# Editing an antibody Fv against a winged helix-turn-helix protein

A loop glycine, with no side chain to cover its backbone, is the most distinctive residue of this site, and both chains of the starting antibody hydrogen-bonded to it. The target was a winged helix-turn-helix domain-containing protein from unclassified Nocardioides, possibly just one domain of it.

Target: MLEVQDIRIDPATRRAWKGGDEVVLSRKEFDLVHALISRAGDIVTRDELMRDVWHTTFWTSSKTIDVHLGWVRRKLGDDSRRPHLITTIRGQGLRFEKEAPATKV

Starting Fv: VH: EVQLVESGGGLVQPGGSLRLSCAASGFTSDIYSVHWVRQAPGKGLEWVASIYTRDGSTYYADSVKGRFTISADTSKNTAYLQMNSLRAEDTAVYYCARREPVTEYNPRPKDYWGQGTLVTVSS VL: DIQMTQSPSSLSASVGDRVTITCRASQSVFSSLAWYQQKPGKAPKLLIYSASTLQSGVPSRFSGSRSGTDFTLTISSLQPEDFATYYCQQDFSFHFTFGQGTKVEIK

Predicted starting complex, target first:
């Protein structure tokens, strides 16, 4: 069981939770969350995500990452404009946050 | 069109037993959880027990652990609460609540409640 | 168990008032907090889940917010149908707990 914030996943059963509520993720959605949460606090590059989730080292677009991220954010209750779970780091990749970012005025 | 109906409440003496049922109809998901929540007369809500139907995991409030058993028969779309060694403080309206997770077919978590069944524990 | 301390226990308000109810968790529950509305003789109704997300069909005058372990339910302009008892519930742990409730009464 991997746990960060109120997100829990179990790679053995491929189950995910937001708090005590189960969230049903597709195969690719689960693999995306797994890749990010296992490296929580670190930036996971788009190359690493394409290799590890989509099993390719040759690609011309990583838009599928953004599509799946949008679905993941919706299912986990993350806000794409002001995310507290998964942050996009422009030019680098994605980071699963260990704790919610501080709110600014 | 979806419906949860509790049944099995009634008057029982201390130390007695009752079995509550929560019958579900109109639901299409086979991944869900069932929660029993009770409310003593004039009091607030108290969570009692939960079952997750996918793996049969169960959880109990400390006040009922060892006395109550939650179960589910997914082939009958019915959950149960077996209540043994009943006490006066178990007197309450018992609600069943069904939670369905976010899925590709259910974009928001679903939360459904029955109307409750009264359990009275009195000499 | 995670204790949920809700305040006030009751309040009186008029139609059109801004109403604020608070709930404090005894430890971090992150955003795993729900708000329920209950009218006499009825089952509770989910208003807000994940601290701030409105459930389908809930009027936009309801809002929720989080600051650390402190959570707030706000009704921006109270309506006649909003006179009810409100409960917070943490759903972070598998051992769920409710606040004591806040009764909102007509003034």

All structures and binding effects described here were computed, and none was measured. Antibody residues carry H: (heavy) or L: (light), target residues have no prefix, and numbering is sequential along each chain. Each step was compared with the working design, the best one so far.

## 1. L:S50Y and L:F96S

L:Ser50 grazed Lys18, while L:Phe96 rested on the loop glycine, Gly20. Changing them to tyrosine and serine left predicted binding about the same, and neither edit was kept. The tyrosine reached Lys18, Leu76 and Gly77, but the serine made no lasting contact, so the effects may have cancelled.

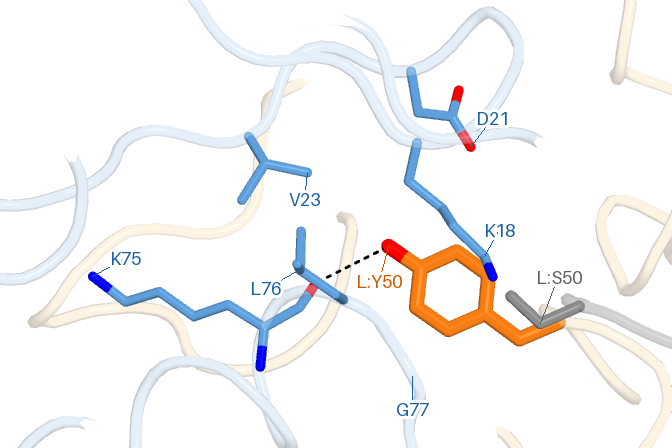
L:S50Y near Lys18, Leu76 and Gly77, with the old side chain gray, the new one orange and target residues blue. Only one of the repeated predictions is pictured each time, with dashes for its possible hydrogen bonds; the description keeps to bonds found in a majority of the models.

## 2. H:T103S and H:P107L

In CDR-H3, H:Thr103 lay against Val24, and H:Pro107 had no steady partner. The edits brought a predicted gain and entered the working design. Serine still touched Val24, and leucine met the helical residues Trp71, Arg74 and Lys75, although L:Ser31 lost its hydrogen bonds. Leucine plausibly suited the tryptophan ring and the hydrocarbon stems of the basic residues, but neither edit was tested alone.

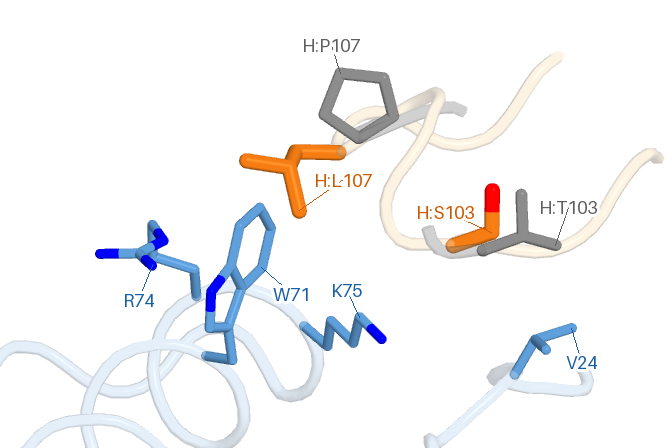
H:T103S and H:P107L with Val24, Trp71, Arg74 and Lys75.

## 3. H:S103Y and H:L107I

H:Ser103 sat on Val24, and H:Leu107 covered the helical patch. Tyrosine and isoleucine gave a predicted loss. Tyrosine retained Val24, whereas isoleucine lost the helix, perhaps because a side chain that branches nearer the backbone reaches it less easily.

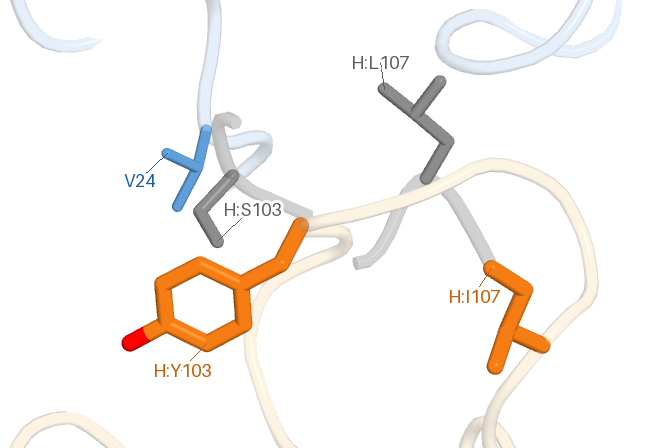
H:L107I and H:S103Y with Val24, the old binder overlaid on the new pose.

## 4. H:V102I and L:D91S

H:Val102 paired its backbone with Val24 and touched Lys75. L:Asp91 paired its backbone with Gly20, close to the like charge of Asp21. Predicted binding hardly moved, so the working design stood. Both backbone bonds survived, H:Tyr52 gained Trp17, and H:Asp55 stopped packing against Arg15. Relieving the charge clash was apparently not enough in this pairing.

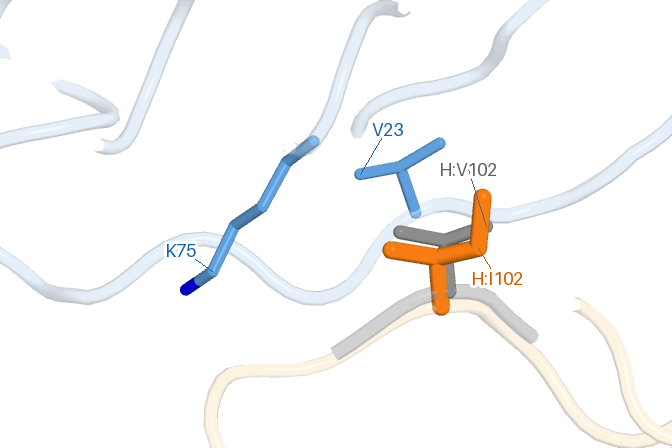
H:V102I beside Val23 and Lys75.

## 5. L:F92D and L:F96H

In CDR-L3, L:Phe92 leaned on Asp6 and hydrogen-bonded through its backbone to Arg8, while L:Phe96 covered Gly20. A large predicted loss followed. The variant could not be placed reliably, so no contacts explain it, though a new carboxylate beside Asp6 could be repelled.

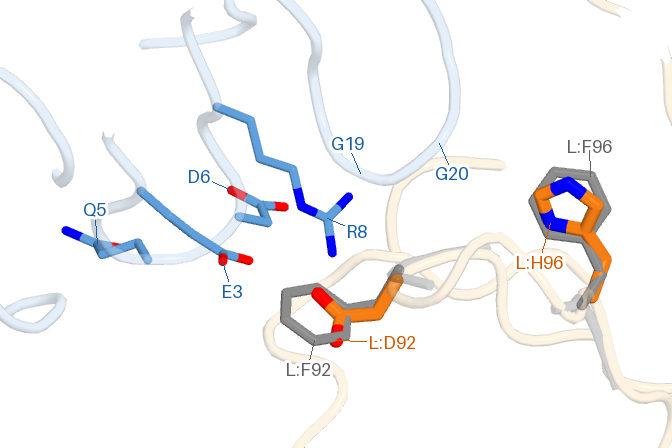
L:F92D and L:F96H overlaid on the earlier pose, near Asp6, Arg8 and Gly20.

## 6. H:L107Y and L:F94Y

Tyrosine replaced both H:Leu107, on the helix, and L:Phe94, which nestled among Arg8, Trp17 and Gly20. The predicted loss was large, and no dependable binding pose emerged. Either the bulkier ring at the helix or the added hydroxyl near Trp17 may have fitted poorly.

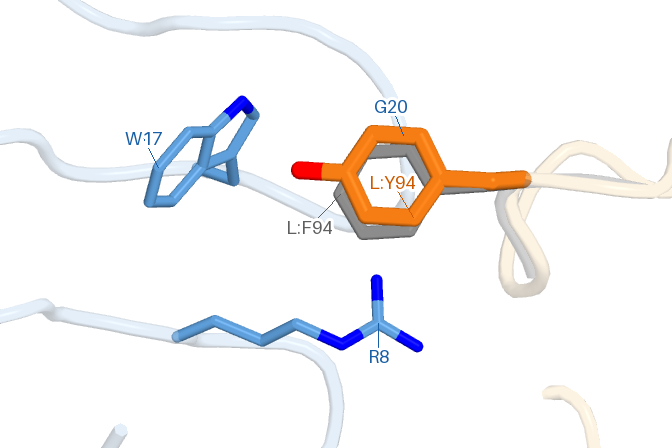
L:F94Y overlaid on the earlier pose, with Arg8, Trp17 and Gly20.

## 7. H:I31R and L:S93Y

H:Ile31 in CDR-H1 only brushed Glu22 and Val24, as L:Ser93 did Arg8 and Gly20. The pair produced a predicted loss. Both larger side chains stayed marginal, and arginine formed no salt bridge with Glu22. CDR-H3 even gained interactions, so the contacts do not explain the result.

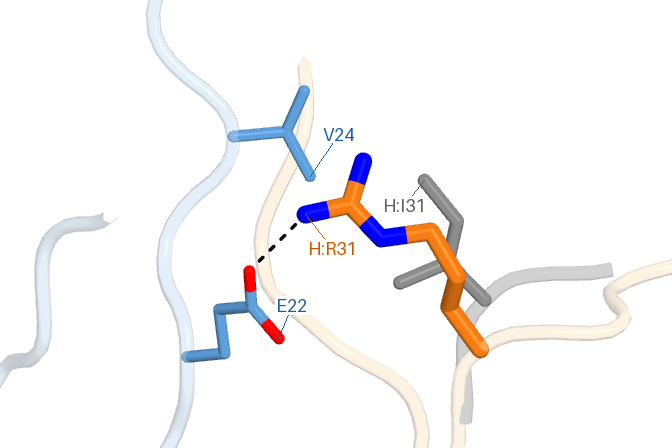
H:I31R near Glu22 and Val24.

## 8. H:V102Y and H:L107Q

H:Val102 held the Val24 backbone and shared Lys75 with H:Leu107. The prediction was essentially unchanged, and the edits were set aside. Tyrosine lay against Asp21 and Val23 and added a backbone bond to Glu22, but glutamine kept only Arg74, and H:Ser103 left Val24. Closer contact with the loop may have offset a weaker hold on the helix.

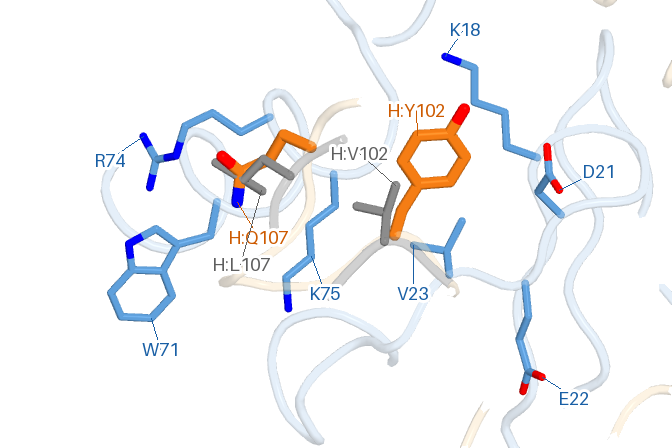
H:V102Y and H:L107Q with Asp21, Glu22, Val23, Trp71, Arg74 and Lys75.

## 9. H:R99E and H:E104N

H:Arg99 formed a salt bridge with Asp21, and H:Glu104 lay against Trp71. Editing both caused a large predicted loss and left no trustworthy pose. Reversing the charge that faced Asp21 is a likely cause, although the asparagine may have contributed.

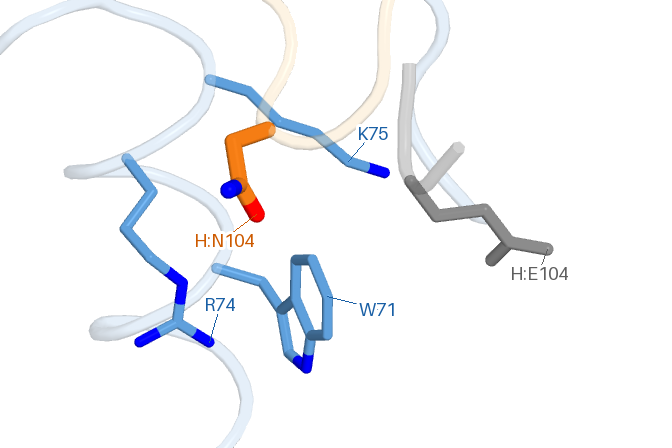
H:E104N overlaid on the earlier pose, near Trp71, Arg74 and Lys75.

## 10. L:S31T and L:F94Y

L:Ser31 in CDR-L1 skimmed Asp6, and L:Phe94 contacted Arg8, Trp17 and Gly20. This step ended in a large predicted loss. Threonine hydrogen-bonded to Asp6 and Lys18, but tyrosine kept only Gly20, and L:Phe96 came off that glycine. Since step 6 also contained L:F94Y, the extra hydroxyl probably disturbed the seating of the ring.

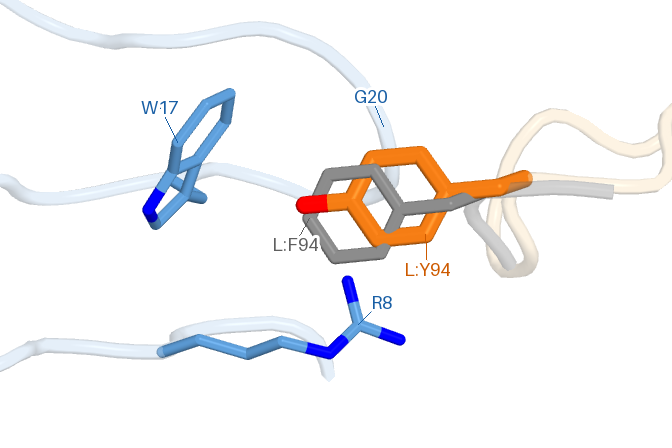
L:F94Y with Arg8, Trp17 and Gly20.

## 11. H:S57E and H:V102I

H:Ser57 in CDR-H2 had no stable contact, while H:Val102 engaged Val24 and Lys75. The result was a predicted gain, and both edits were carried forward. Glutamate formed a salt bridge with Arg15, and isoleucine added contact with Val23 and a backbone bond to Glu22. Either could have helped, though in step 4, beside a different edit, isoleucine had added neither contact.

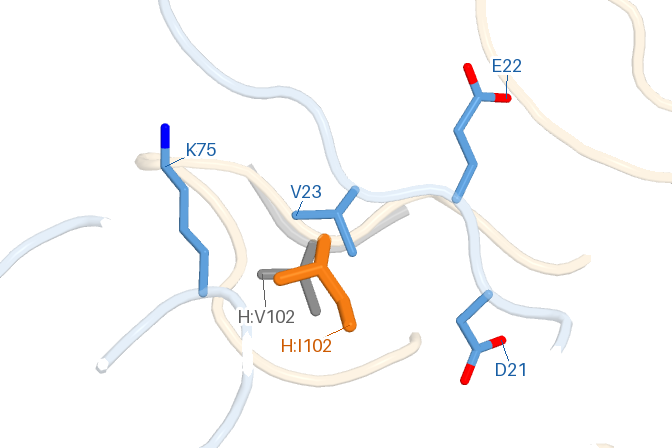
H:V102I among Asp21, Glu22, Val23 and Lys75.

## 12. H:L107Q and L:F92L

H:Leu107 now rested on Arg74 and Lys75, and L:Phe92 still met Asp6 and Arg8. Their replacement led to a predicted loss. L:Leu92 preserved its contacts, but glutamine again held only Arg74, and H:Glu104 slipped off Trp71. Thinner coverage of the helix may be responsible, this time without the extra loop contacts of H:Tyr102.

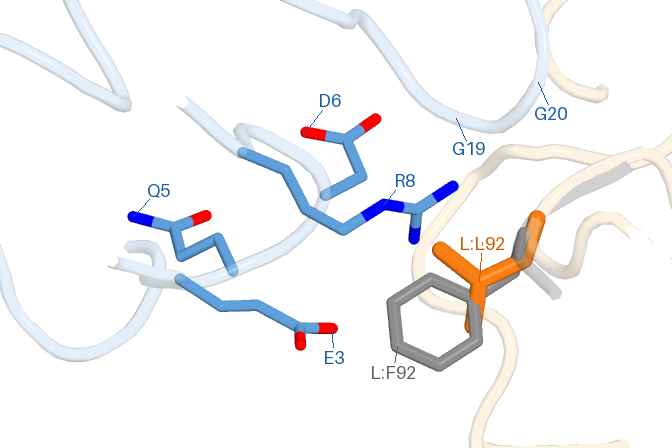
L:F92L near Gln5, Asp6, Arg8 and Gly19.

## 13. H:D55Y and H:P101W

H:Asp55 was salt-bridged to Arg15, and H:Pro101 fitted against Glu22 and Val24. Aromatic residues at both positions brought a large predicted loss. They touched the same partners, but that salt bridge vanished, H:Arg54 stopped packing against Arg15, and L:Phe94 left Arg8. Both the missing charge and the loss of proline's rigidity could have mattered.

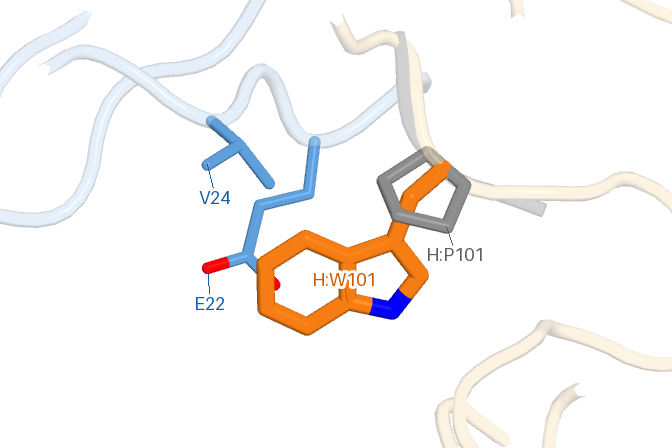
H:P101W with Glu22 and Val24.

## 14. H:S103K and H:L107G

H:Ser103 touched Val24, while H:Leu107 spanned Arg74 and Lys75. The variant showed a predicted loss. Lysine kept Val24, but glycine scarcely reached the helix. Although H:Tyr105 gained Trp71 and Arg74, H:Pro101 lost Val24 and H:Glu104 lost Trp71, suggesting that a more flexible CDR-H3 had shifted.

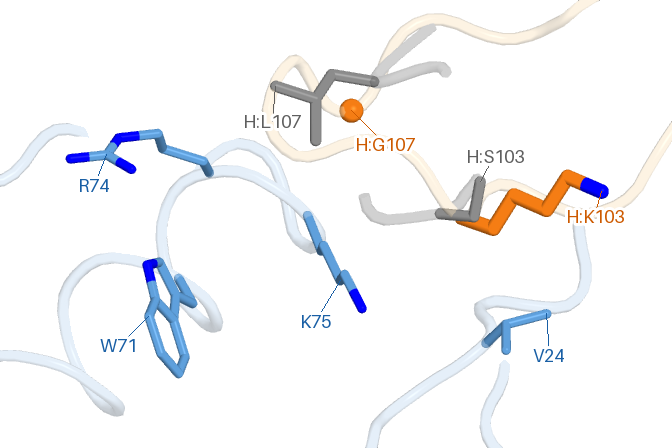
H:L107G and H:S103K with Val24, Trp71, Arg74 and Lys75.

## 15. H:L107V and L:F96Y

H:Leu107 lay on the helix and L:Phe96 on Gly20. With valine and tyrosine came a predicted loss. Each made only glancing contact, and L:Phe94 lost Arg8. Valine was probably too short, and the hydroxyl may have unsettled CDR-L3.

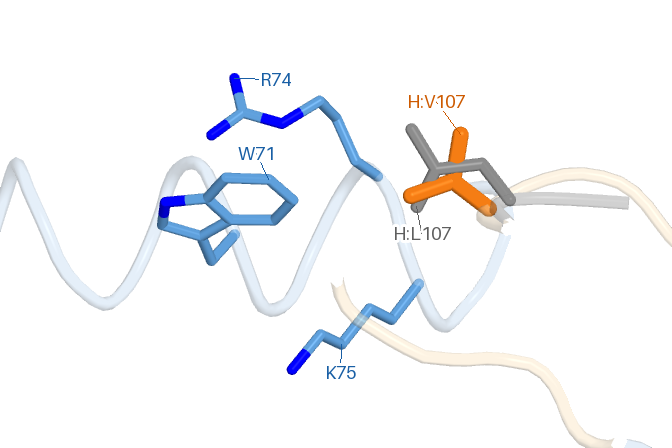
H:L107V near Trp71, Arg74 and Lys75.

## 16. H:E57T and L:D91Y

H:Glu57 was salt-bridged to Arg15, and L:Asp91 bonded to the Gly20 backbone near Asp21. The edits yielded a predicted gain and were kept. Tyrosine lay against Gly20 in place of the backbone bond, while threonine only grazed Arg15. H:Tyr52 traded its Gly20 bond for contact with Arg15 and Trp17, and H:Arg54 lost both its Glu22 salt bridge and its charge clash with Arg15. Serine had also removed the L:Asp91 charge in step 4 without benefit, so the ring or the CDR-H2 rearrangement may have mattered more.

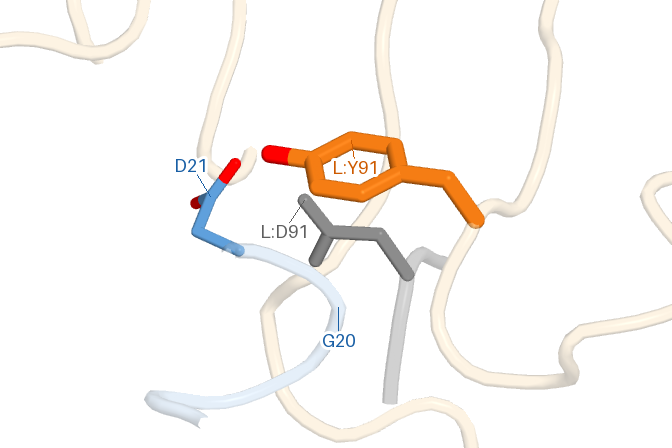
L:D91Y beside Gly20 and Asp21.

## The final design

The design from step 16 was the best overall, with a confidently modelled interface and a large predicted gain over the start. Its net edits were H:S57T, H:V102I, H:T103S, H:P107L and L:D91Y.

Final Fv: VH: EVQLVESGGGLVQPGGSLRLSCAASGFTSDIYSVHWVRQAPGKGLEWVASIYTRDGTTYYADSVKGRFTISADTSKNTAYLQMNSLRAEDTAVYYCARREPISEYNLRPKDYWGQGTLVTVSS VL: DIQMTQSPSSLSASVGDRVTITCRASQSVFSSLAWYQQKPGKAPKLLIYSASTLQSGVPSRFSGSRSGTDFTLTISSLQPEDFATYYCQQYFSFHFTFGQGTKVEIK

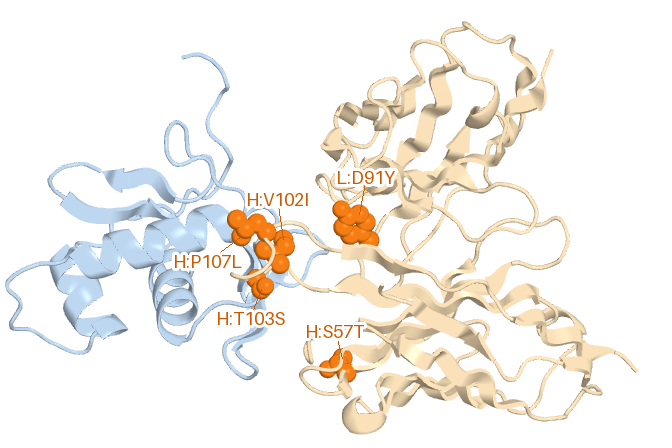
The final complex, with the target pale blue, the binder pale orange and side chains that differ from the start as orange spheres.

## What this target wants from a binder

Because edits came in pairs, preferences at single positions remain inferences. The predictions favored a CDR-H3 running along Asp21 to Val24, with positive H:Arg99 facing Asp21, compact H:Pro101, H:Ile102 pairing backbone to backbone, and a small H:Ser103. Leucine at H:107 appeared to suit the helix best, as isoleucine, valine, glycine and glutamine all covered less of it.

In CDR-L3 they favored aromatic rings around Arg8, Trp17 and Gly20: tyrosine at L:91 and phenylalanine at L:92, L:94 and L:96, although the last made no steady contact in the final model. In CDR-H2, acidic H:Asp55 complemented Arg15, while a second salt bridge from H:57 seemed dispensable.

The predictions argued against acids facing Asp6 or Asp21, hydroxyls on the rings at L:94 and L:96, and bulky aromatics at H:55 and H:101 together.